# Reworking a three-helix minibinder against a bacterial HD domain protein

The target is a bacterial HD domain-containing protein, possibly shown here as one domain of something larger. HD domains take their name from a conserved histidine-aspartate pair that typically helps hold metal ions.

Target sequence: MEKTLTDVIPEFALIDDEKLKKGSLATFVEALQLGGWQPEDMAEIPFTLLIEPCPQSLLAHTRGVVRVSLAVAKALMAAYPDEAAFRYDEDALIAMALLHDVGKLLEYERTANGKYVKSEWGKRQRHPDSGAELAEKHGLPQKVVDGIRYHSHEGDGKRDTVEAIIVNHADFINFEPLKLKYG

The site mixes several surfaces. W121 and R124 sit on one helix, with the basic residue K123 between them and R126 just beyond. The acidic residues D129 and E133 lie nearby, and H153 and E154 border the site. Deeper in the sequence come D171, F172 and F175.

The binder is a 63-residue minibinder with three helices. At the start, helix 1 and helix 2 met the target around W121 and R124, while the long loop between helices 2 and 3 ran past K118 and R126 towards D171.

Starting binder sequence: FKEFPQYPELRAKSRALWAAFFRGEMTQEEFDEAIRQLPPLPDFDDHQSPEEIFAILKAAEEQ

Predicted structure:
Amino acid sequence: MEKTLTDVIPEFALIDDEKLKKGSLATFVEALQLGGWQPEDMAEIPFTLLIEPCPQSLLAHTRGVVRVSLAVAKALMAAYPDEAAFRYDEDALIAMALLHDVGKLLEYERTANGKYVKSEWGKRQRHPDSGAELAEKHGLPQKVVDGIRYHSHEGDGKRDTVEAIIVNHADFINFEPLKLKYG
Amino acid sequence: FKEFPQYPELRAKSRALWAAFFRGEMTQEEFDEAIRQLPPLPDFDDHQSPEEIFAILKAAEEQ
């Protein structure tokens, strides 16, 4: 499952720290297993239930947030090379972005007629919390866990790393043009 | 969310159950039963506007 997951989401290979890479993969693999998904299902799962029909998969959204997050981080470093406030941990940024929606694998389920809805688990816990708890179980650094937990509205006023700020905004940047066009 | 105290309380209860389940302190059957006993959260998503979220939370409070 890890090999297939890395083939579907090659951005896992961008993490240089092997311990963080393995922990991030293990977190994602467990979410797939608990939700009853295969890695290939990520291309069919909608990234949101707010737009129907949803124009992008959970797979495309996850990869898009990684790409936009890195582009933003690098642009800030280029624009402000002497400003310590924009220094970032690239591995942590990538792991946060990869995992920010991982709890949606527990939050969403596919019905017998092929529609996607909130699961019984998802009706009682949103993915920022379930994803963060799962990442913590796999021993990911607290910075990464907090980036997952606070990547959405629950984190407003609580994001205290540049990486968490970037991932939150990249998530909205990947959503808002789609909402404008299709919603 | 500080304006909607019912959400933080339900969230805290749910987090405690998920943590216990992930630590192996509950079987999946025990966890599923405990989760079903919690009231459902108001149905909102990451990208809704603050005004939309407020309306959803207020409607759930008035149930």

Everything below, the structures as well as the effects on binding, comes from computation; nothing was measured at the bench. "The template" means the best design so far, and each candidate is compared with it.

## Helix 2 and the loop that follows

The first candidate carried F31E. F31 sits on helix 2, where its ring lay against the target's W121. Versus the template, F31E was predicted to bind worse, so F31 stayed. The model gave no reliable placement for E31. The likely reason is that a charged side chain is a poor replacement for an aromatic one beside a tryptophan.

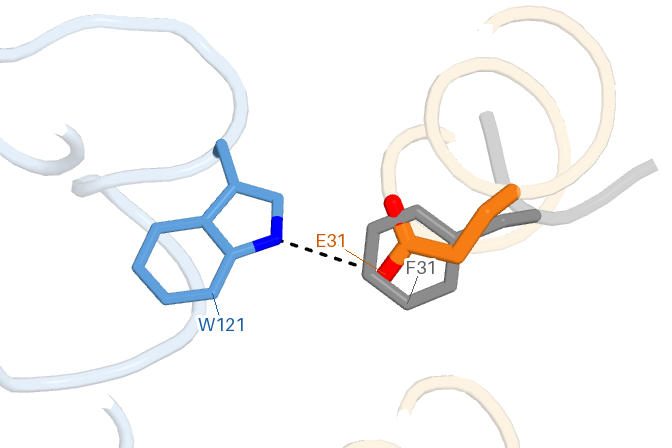
F31E on the binder, with the old side chain in gray, the new one in orange and the target's W121 in blue. Only one of the repeated predictions is pictured each time, with dashes for its possible hydrogen bonds; only those that persist from model to model count as bonds in the text.

The next candidate combined P40A and D43E, both in the loop after helix 2. P40 had only slight contact with the target's K123 and R124, while D43 formed a salt bridge with K118. Predicted affinity for the target was maintained, with the template as reference, and the template was kept. A40 touched the same two residues just as lightly, and E43 came only loosely near K118. Keeping the negative charge at 43 may be why little changed, though the two changes were not separated.

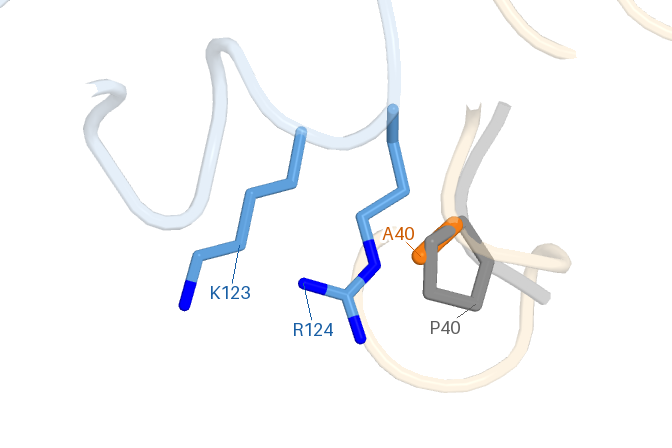
P40A on the binder, shown with the target's K123 and R124.

D43L then tested the same loop position with a greasy side chain, replacing the aspartate that paired with K118. The variant was thought, on the computed ranking, to leave the binder less able to bind the target, and D43 stayed. L43 had no dependable modelled position. Leucine has no charge to offer a lysine, which probably explains the loss.

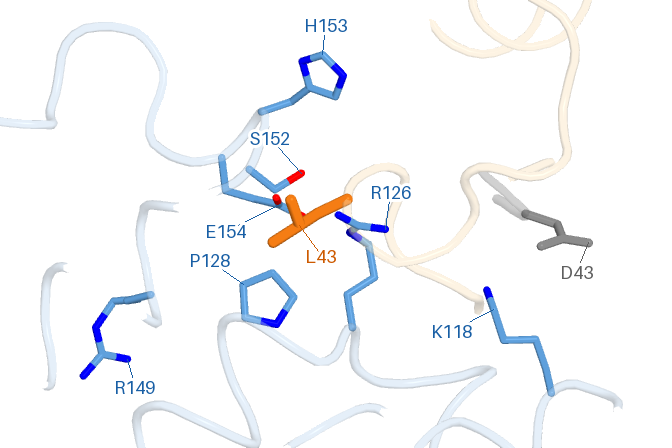
D43L laid onto the earlier design's pose, with the target's K118, R126, P128, R149, S152, H153 and E154.

## Position 47 and the outer face of helix 1

H47Y came next. H47, further along the same loop, hydrogen-bonded to the target's D171 and lay against F172 and F175. Versus the template, H47Y was predicted to bind far better, and it became the new template. Y47 kept the hydrogen bond to D171, added one to H61, and touched F47 and T48 as well as F172 and F175. A larger aromatic ring with a hydroxyl plausibly suits a site that offers both aromatic and polar partners.

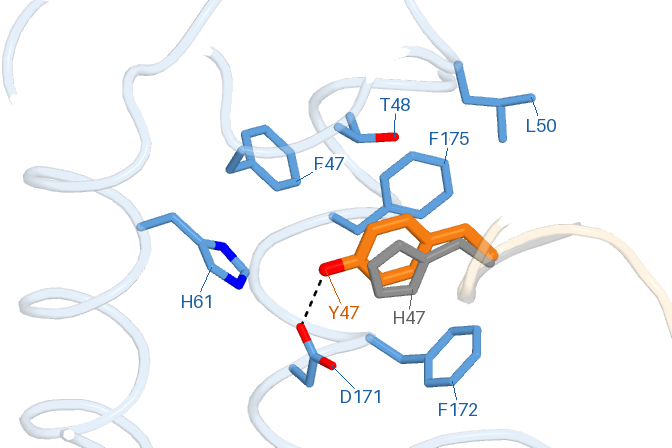
H47Y on the binder, with the target's F47, T48, L50, H61, D171, F172 and F175.

Two helix 1 changes followed together, P8E and R11K. P8 had no steady contact with the target; R11 made a salt bridge with D129 and also lay against E154. The predicted affinity of the binder increased relative to the template, and both changes were carried forward. K11 kept the salt bridge with D129 but lost the contact with E154, while E8 still had no steady partner. The contacts do not account for the gain, and the pair cannot be split from this result.

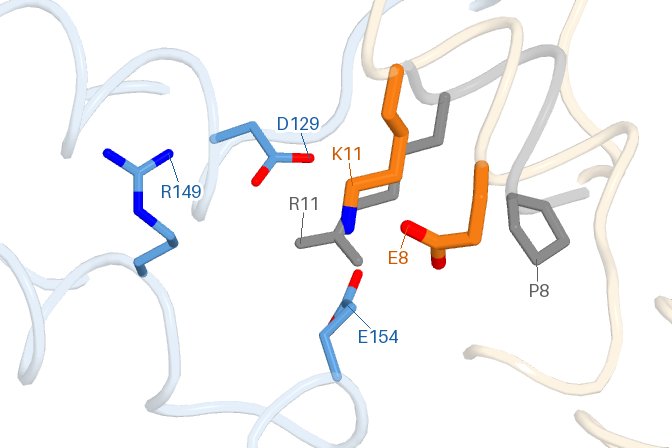
P8E and R11K on the binder, with the target's D129, R149 and E154.

## The 46–47 stretch of the loop

The next candidate paired R36S with Y47E. R36, on helix 2, lay against the target's E120 and made a backbone hydrogen bond to R124; Y47 held the contacts described above. This variant was thought, by prediction, to leave the binder far less able to bind the target, so neither change was kept. S36 retained only a faint contact with R124. E47 gained a salt bridge with K104 and a hydrogen bond to T48, but lost F47, D171, F172 and H61. Losing the aromatic ring is a plausible cause, though R36S may have contributed.

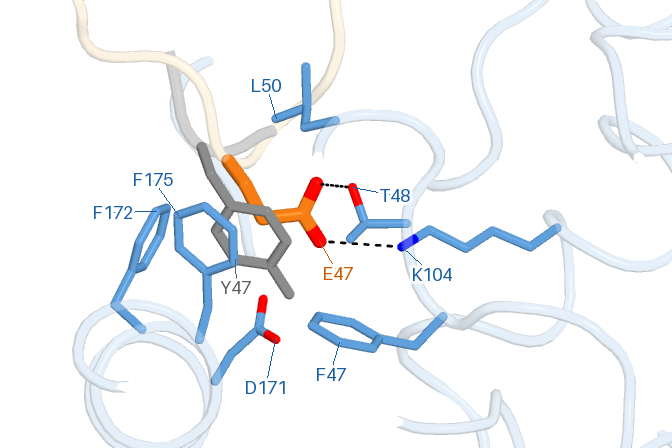
Y47E on the binder, with the target's F47, T48, L50, K104, D171, F172 and F175.

D46Q changed the neighbouring residue. D46 made salt bridges with the target's K104 and R126, hydrogen bonds to H127 and S152, and a backbone hydrogen bond to H153, despite sitting near the acidic D101 and D171. Versus the template, D46Q was predicted to bind far worse, and D46 stayed. Q46 could not be placed with confidence. Glutamine is close in size to aspartate's family but carries no charge, so the loss of pairing with K104 and R126 is the likeliest reason.

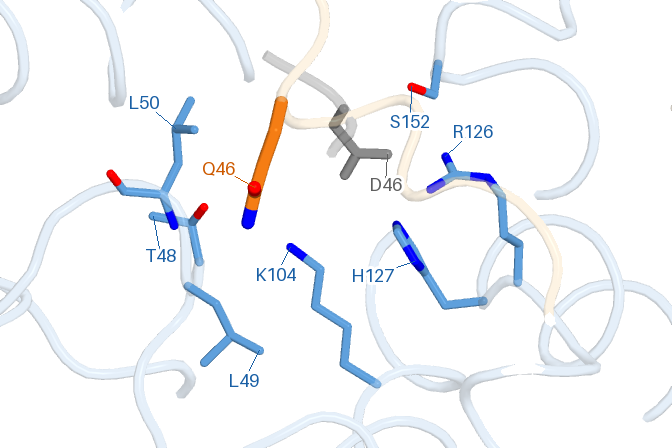
D46Q laid onto the earlier design's pose, with the target's T48, L49, L50, K104, R126, H127 and S152.

## Where helices 1 and 2 meet W121 and R124

I35A trimmed a helix 2 residue whose side chain lay against W121. Predicted affinity decreased, with the template as reference, and I35 was retained. A35 made a backbone hydrogen bond to R124 but no longer reached W121. The smaller side chain probably left too little greasy surface there.

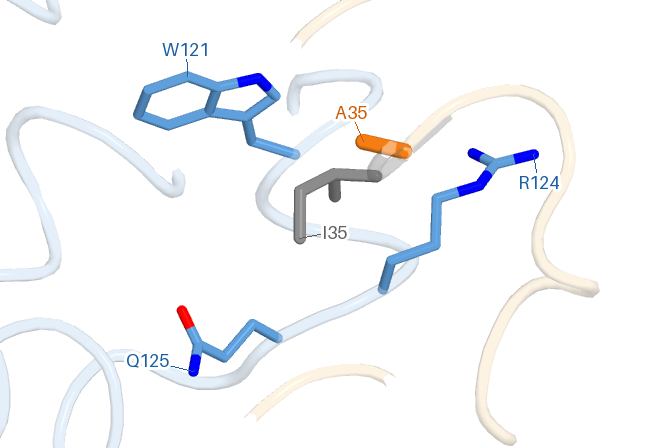
I35A on the binder, with the target's W121, R124 and Q125.

W18F moved to helix 1. W18 touched L106, W121, Q125, S130, E133 and L134, and hydrogen-bonded to Q125. The variant was thought, again by computation, to leave the binder better able to bind the target, and F18 joined the template. F18 contacted only W121, R124 and Q125, while nearby S14 and F21 picked up contacts with R124 and W121. The count of contacts went down at this position, so they do not clearly explain the gain; a smaller ring may simply fit better.

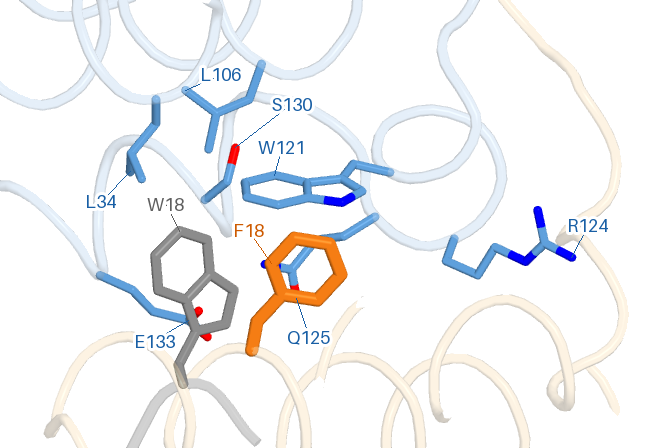
W18F on the binder, with the target's L34, L106, W121, R124, Q125, S130 and E133.

I35Y returned to helix 2. In the new template, I35 made a backbone hydrogen bond to R124 and lay against that residue. Versus the template, I35Y was predicted to bind worse and was dropped. Y35 actually touched more of the target, reaching E120 and W121 and hydrogen-bonding to the latter, but F22 lost L106 and Q28 lost W121. The bulkier side chain may have disturbed its neighbours.

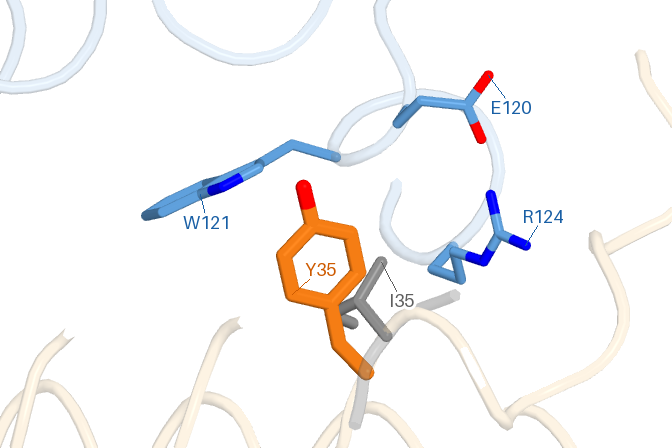
I35Y on the binder, with the target's E120, W121 and R124.

K11R restored the starting residue at position 11, this time with E8 present. K11 held a salt bridge with D129. Predicted affinity was maintained relative to the template, which stayed as it was. R11 kept that salt bridge and regained contact with E154. Either positive charge seems to serve, which hints that P8E mattered more in the earlier pair, without proving it.

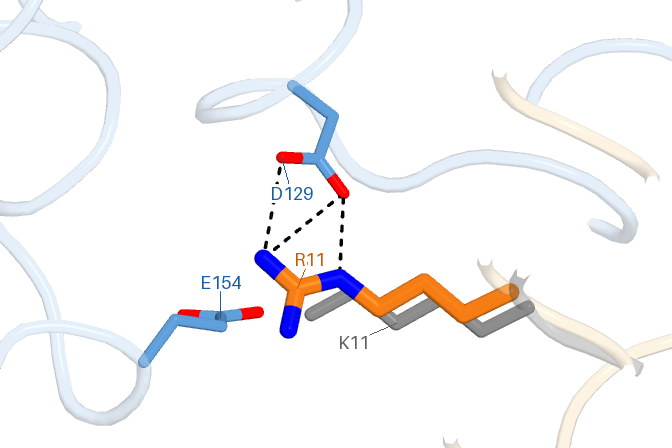
K11R on the binder, with the target's D129 and E154.

## Helix 2, the loop and the start of helix 3

I35Q and D46N were made together. I35 still lay against R124, and D46 still paired with K104 and R126. This double variant was thought, on the predictions, to leave the binder far less able to bind the target, and it was set aside. Neither new residue had a trustworthy position. N46, like Q46, lacks the charge those basic residues would pair with, but I35Q may share the blame.

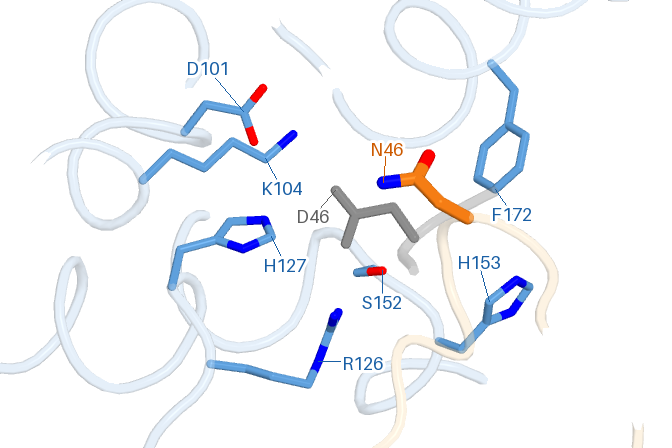
D46N laid onto the earlier design's pose, with the target's D101, K104, R126, H127, S152, H153 and F172.

I35A was then repeated on the template that carries F18, where I35 touched R124. Versus the template, it was again predicted to bind worse, and I35 stayed. A35 kept the backbone hydrogen bond to R124 but not the side-chain contact, and D32 lost its hydrogen bond to W121. Too little side chain remains the simplest reading.

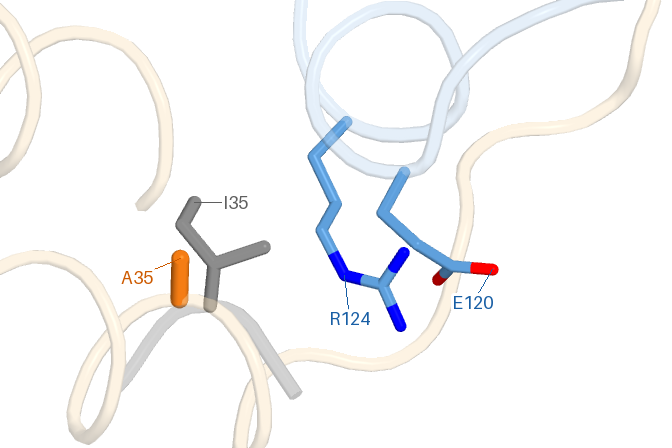
I35A on the binder, with the target's E120 and R124.

F22W and Q28R formed the next pair. F22, on helix 1, touched L106, E133 and L134 and made a backbone hydrogen bond to K137; Q28, on helix 2, lay against W121. Predicted affinity was maintained, with the template as reference, so neither change was adopted. W22 added contacts with L34 and W121 and a hydrogen bond to E133, and R28 reached the backbone of L34. Those extra contacts brought no predicted benefit, and their separate effects are unknown.

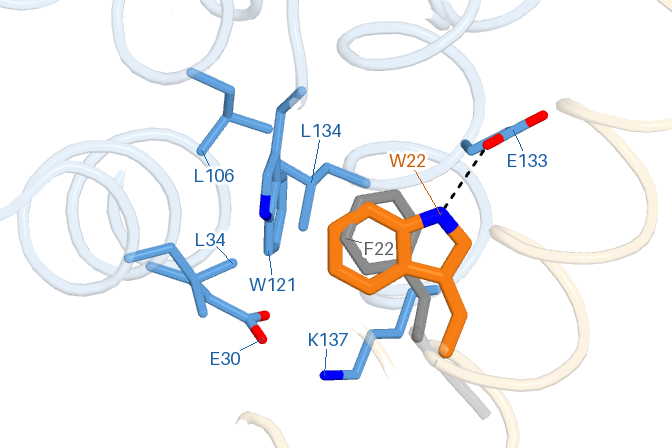
F22W on the binder, with the target's E30, L34, L106, W121, E133, L134 and K137.

P50D sat at the start of the third helix, where P50 lay against H153. The variant was thought, as modelled, to leave the binder just as able to bind the target, and P50 was kept. D50 hydrogen-bonded to H153 but came close to the acidic D156, so a gain and a cost may have cancelled.

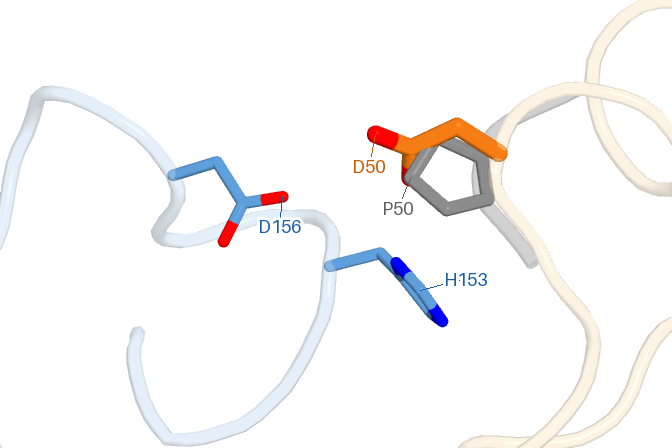
P50D on the binder, with the target's H153 and D156.

L38I changed a loop residue whose backbone hydrogen-bonded to R124. Versus the template, L38I was predicted to bind worse, and L38 stayed. I38 kept that bond and even added side-chain contact with R124, while F22 lost L106 and Q28 lost W121. The direct contacts do not explain the drop; the different side-chain shape may have shifted its surroundings.

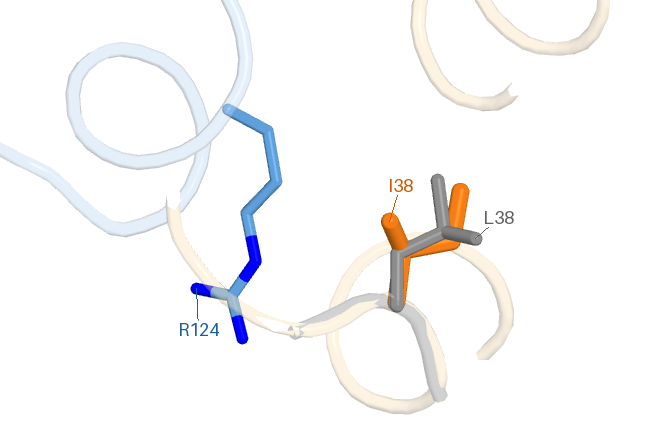
L38I on the binder, with the target's R124.

Y47E was also tried by itself. Y47 still touched F47, T48, D171, F172 and F175 and hydrogen-bonded to H61 and D171. Predicted affinity decreased sharply relative to the template, and Y47 was retained. E47 again paired with K104, but D46 lost its own salt bridge with that lysine, and the contacts with F47, D171 and F172 went. With no other change present, the drop belongs to Y47E: one new charge pair did not make up for the lost aromatic ring.

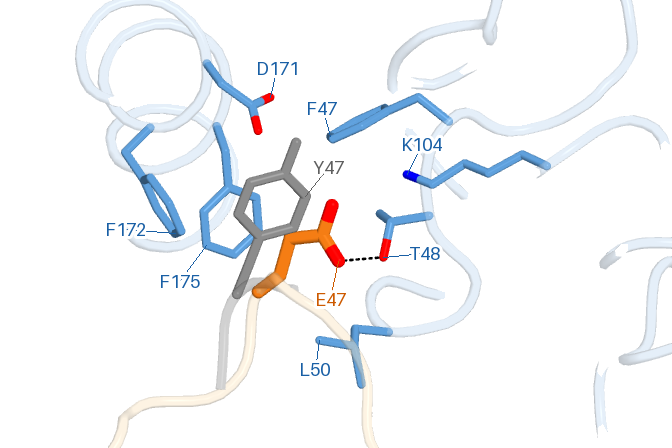
Y47E on the binder, with the target's F47, T48, L50, K104, D171, F172 and F175.

The overall best was therefore the template that carries P8E, R11K, W18F and H47Y, predicted to bind far better than the starting design.

Final binder sequence: FKEFPQYEELKAKSRALFAAFFRGEMTQEEFDEAIRQLPPLPDFDDYQSPEEIFAILKAAEEQ

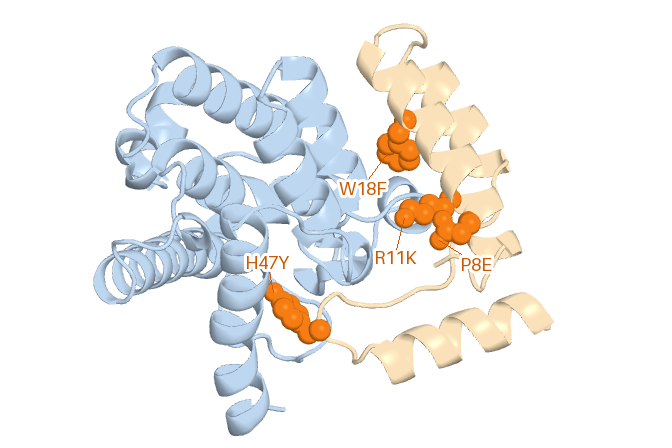
The whole final complex, with the target in pale blue, the binder in pale orange, and the side chains that differ from the start as orange spheres.

## What this target wants from a binder

The predictions favor a tyrosine at binder position 47, where it can meet F47, F172 and F175 while hydrogen-bonding to H61 and D171. Histidine ranked well below it, and glutamate was heavily penalized even as a lone change.

Next to it, position 46 should stay aspartate, facing K104 and R126. Glutamine alone was far worse, and asparagine was too, though only alongside I35Q. Position 43 also favors a negative charge near K118: leucine was worse, while glutamate was tolerated together with P40A.

Around W121 and R124, the predictions favor greasy side chains of the right size. Position 31 wants its phenylalanine rather than a glutamate, position 18 prefers phenylalanine to tryptophan, and position 35 prefers isoleucine to either alanine or tyrosine. Leucine is favored over isoleucine at 38, for reasons the contacts leave open.

At position 11, lysine and arginine look interchangeable opposite D129. Position 50 accepts proline or aspartate. The main things to avoid are removing the charge at 46, putting a charge in place of the aromatic rings at 31 or 47, and assuming that more contacts mean tighter binding: I35Y and L38I both gained some and were still predicted to do worse.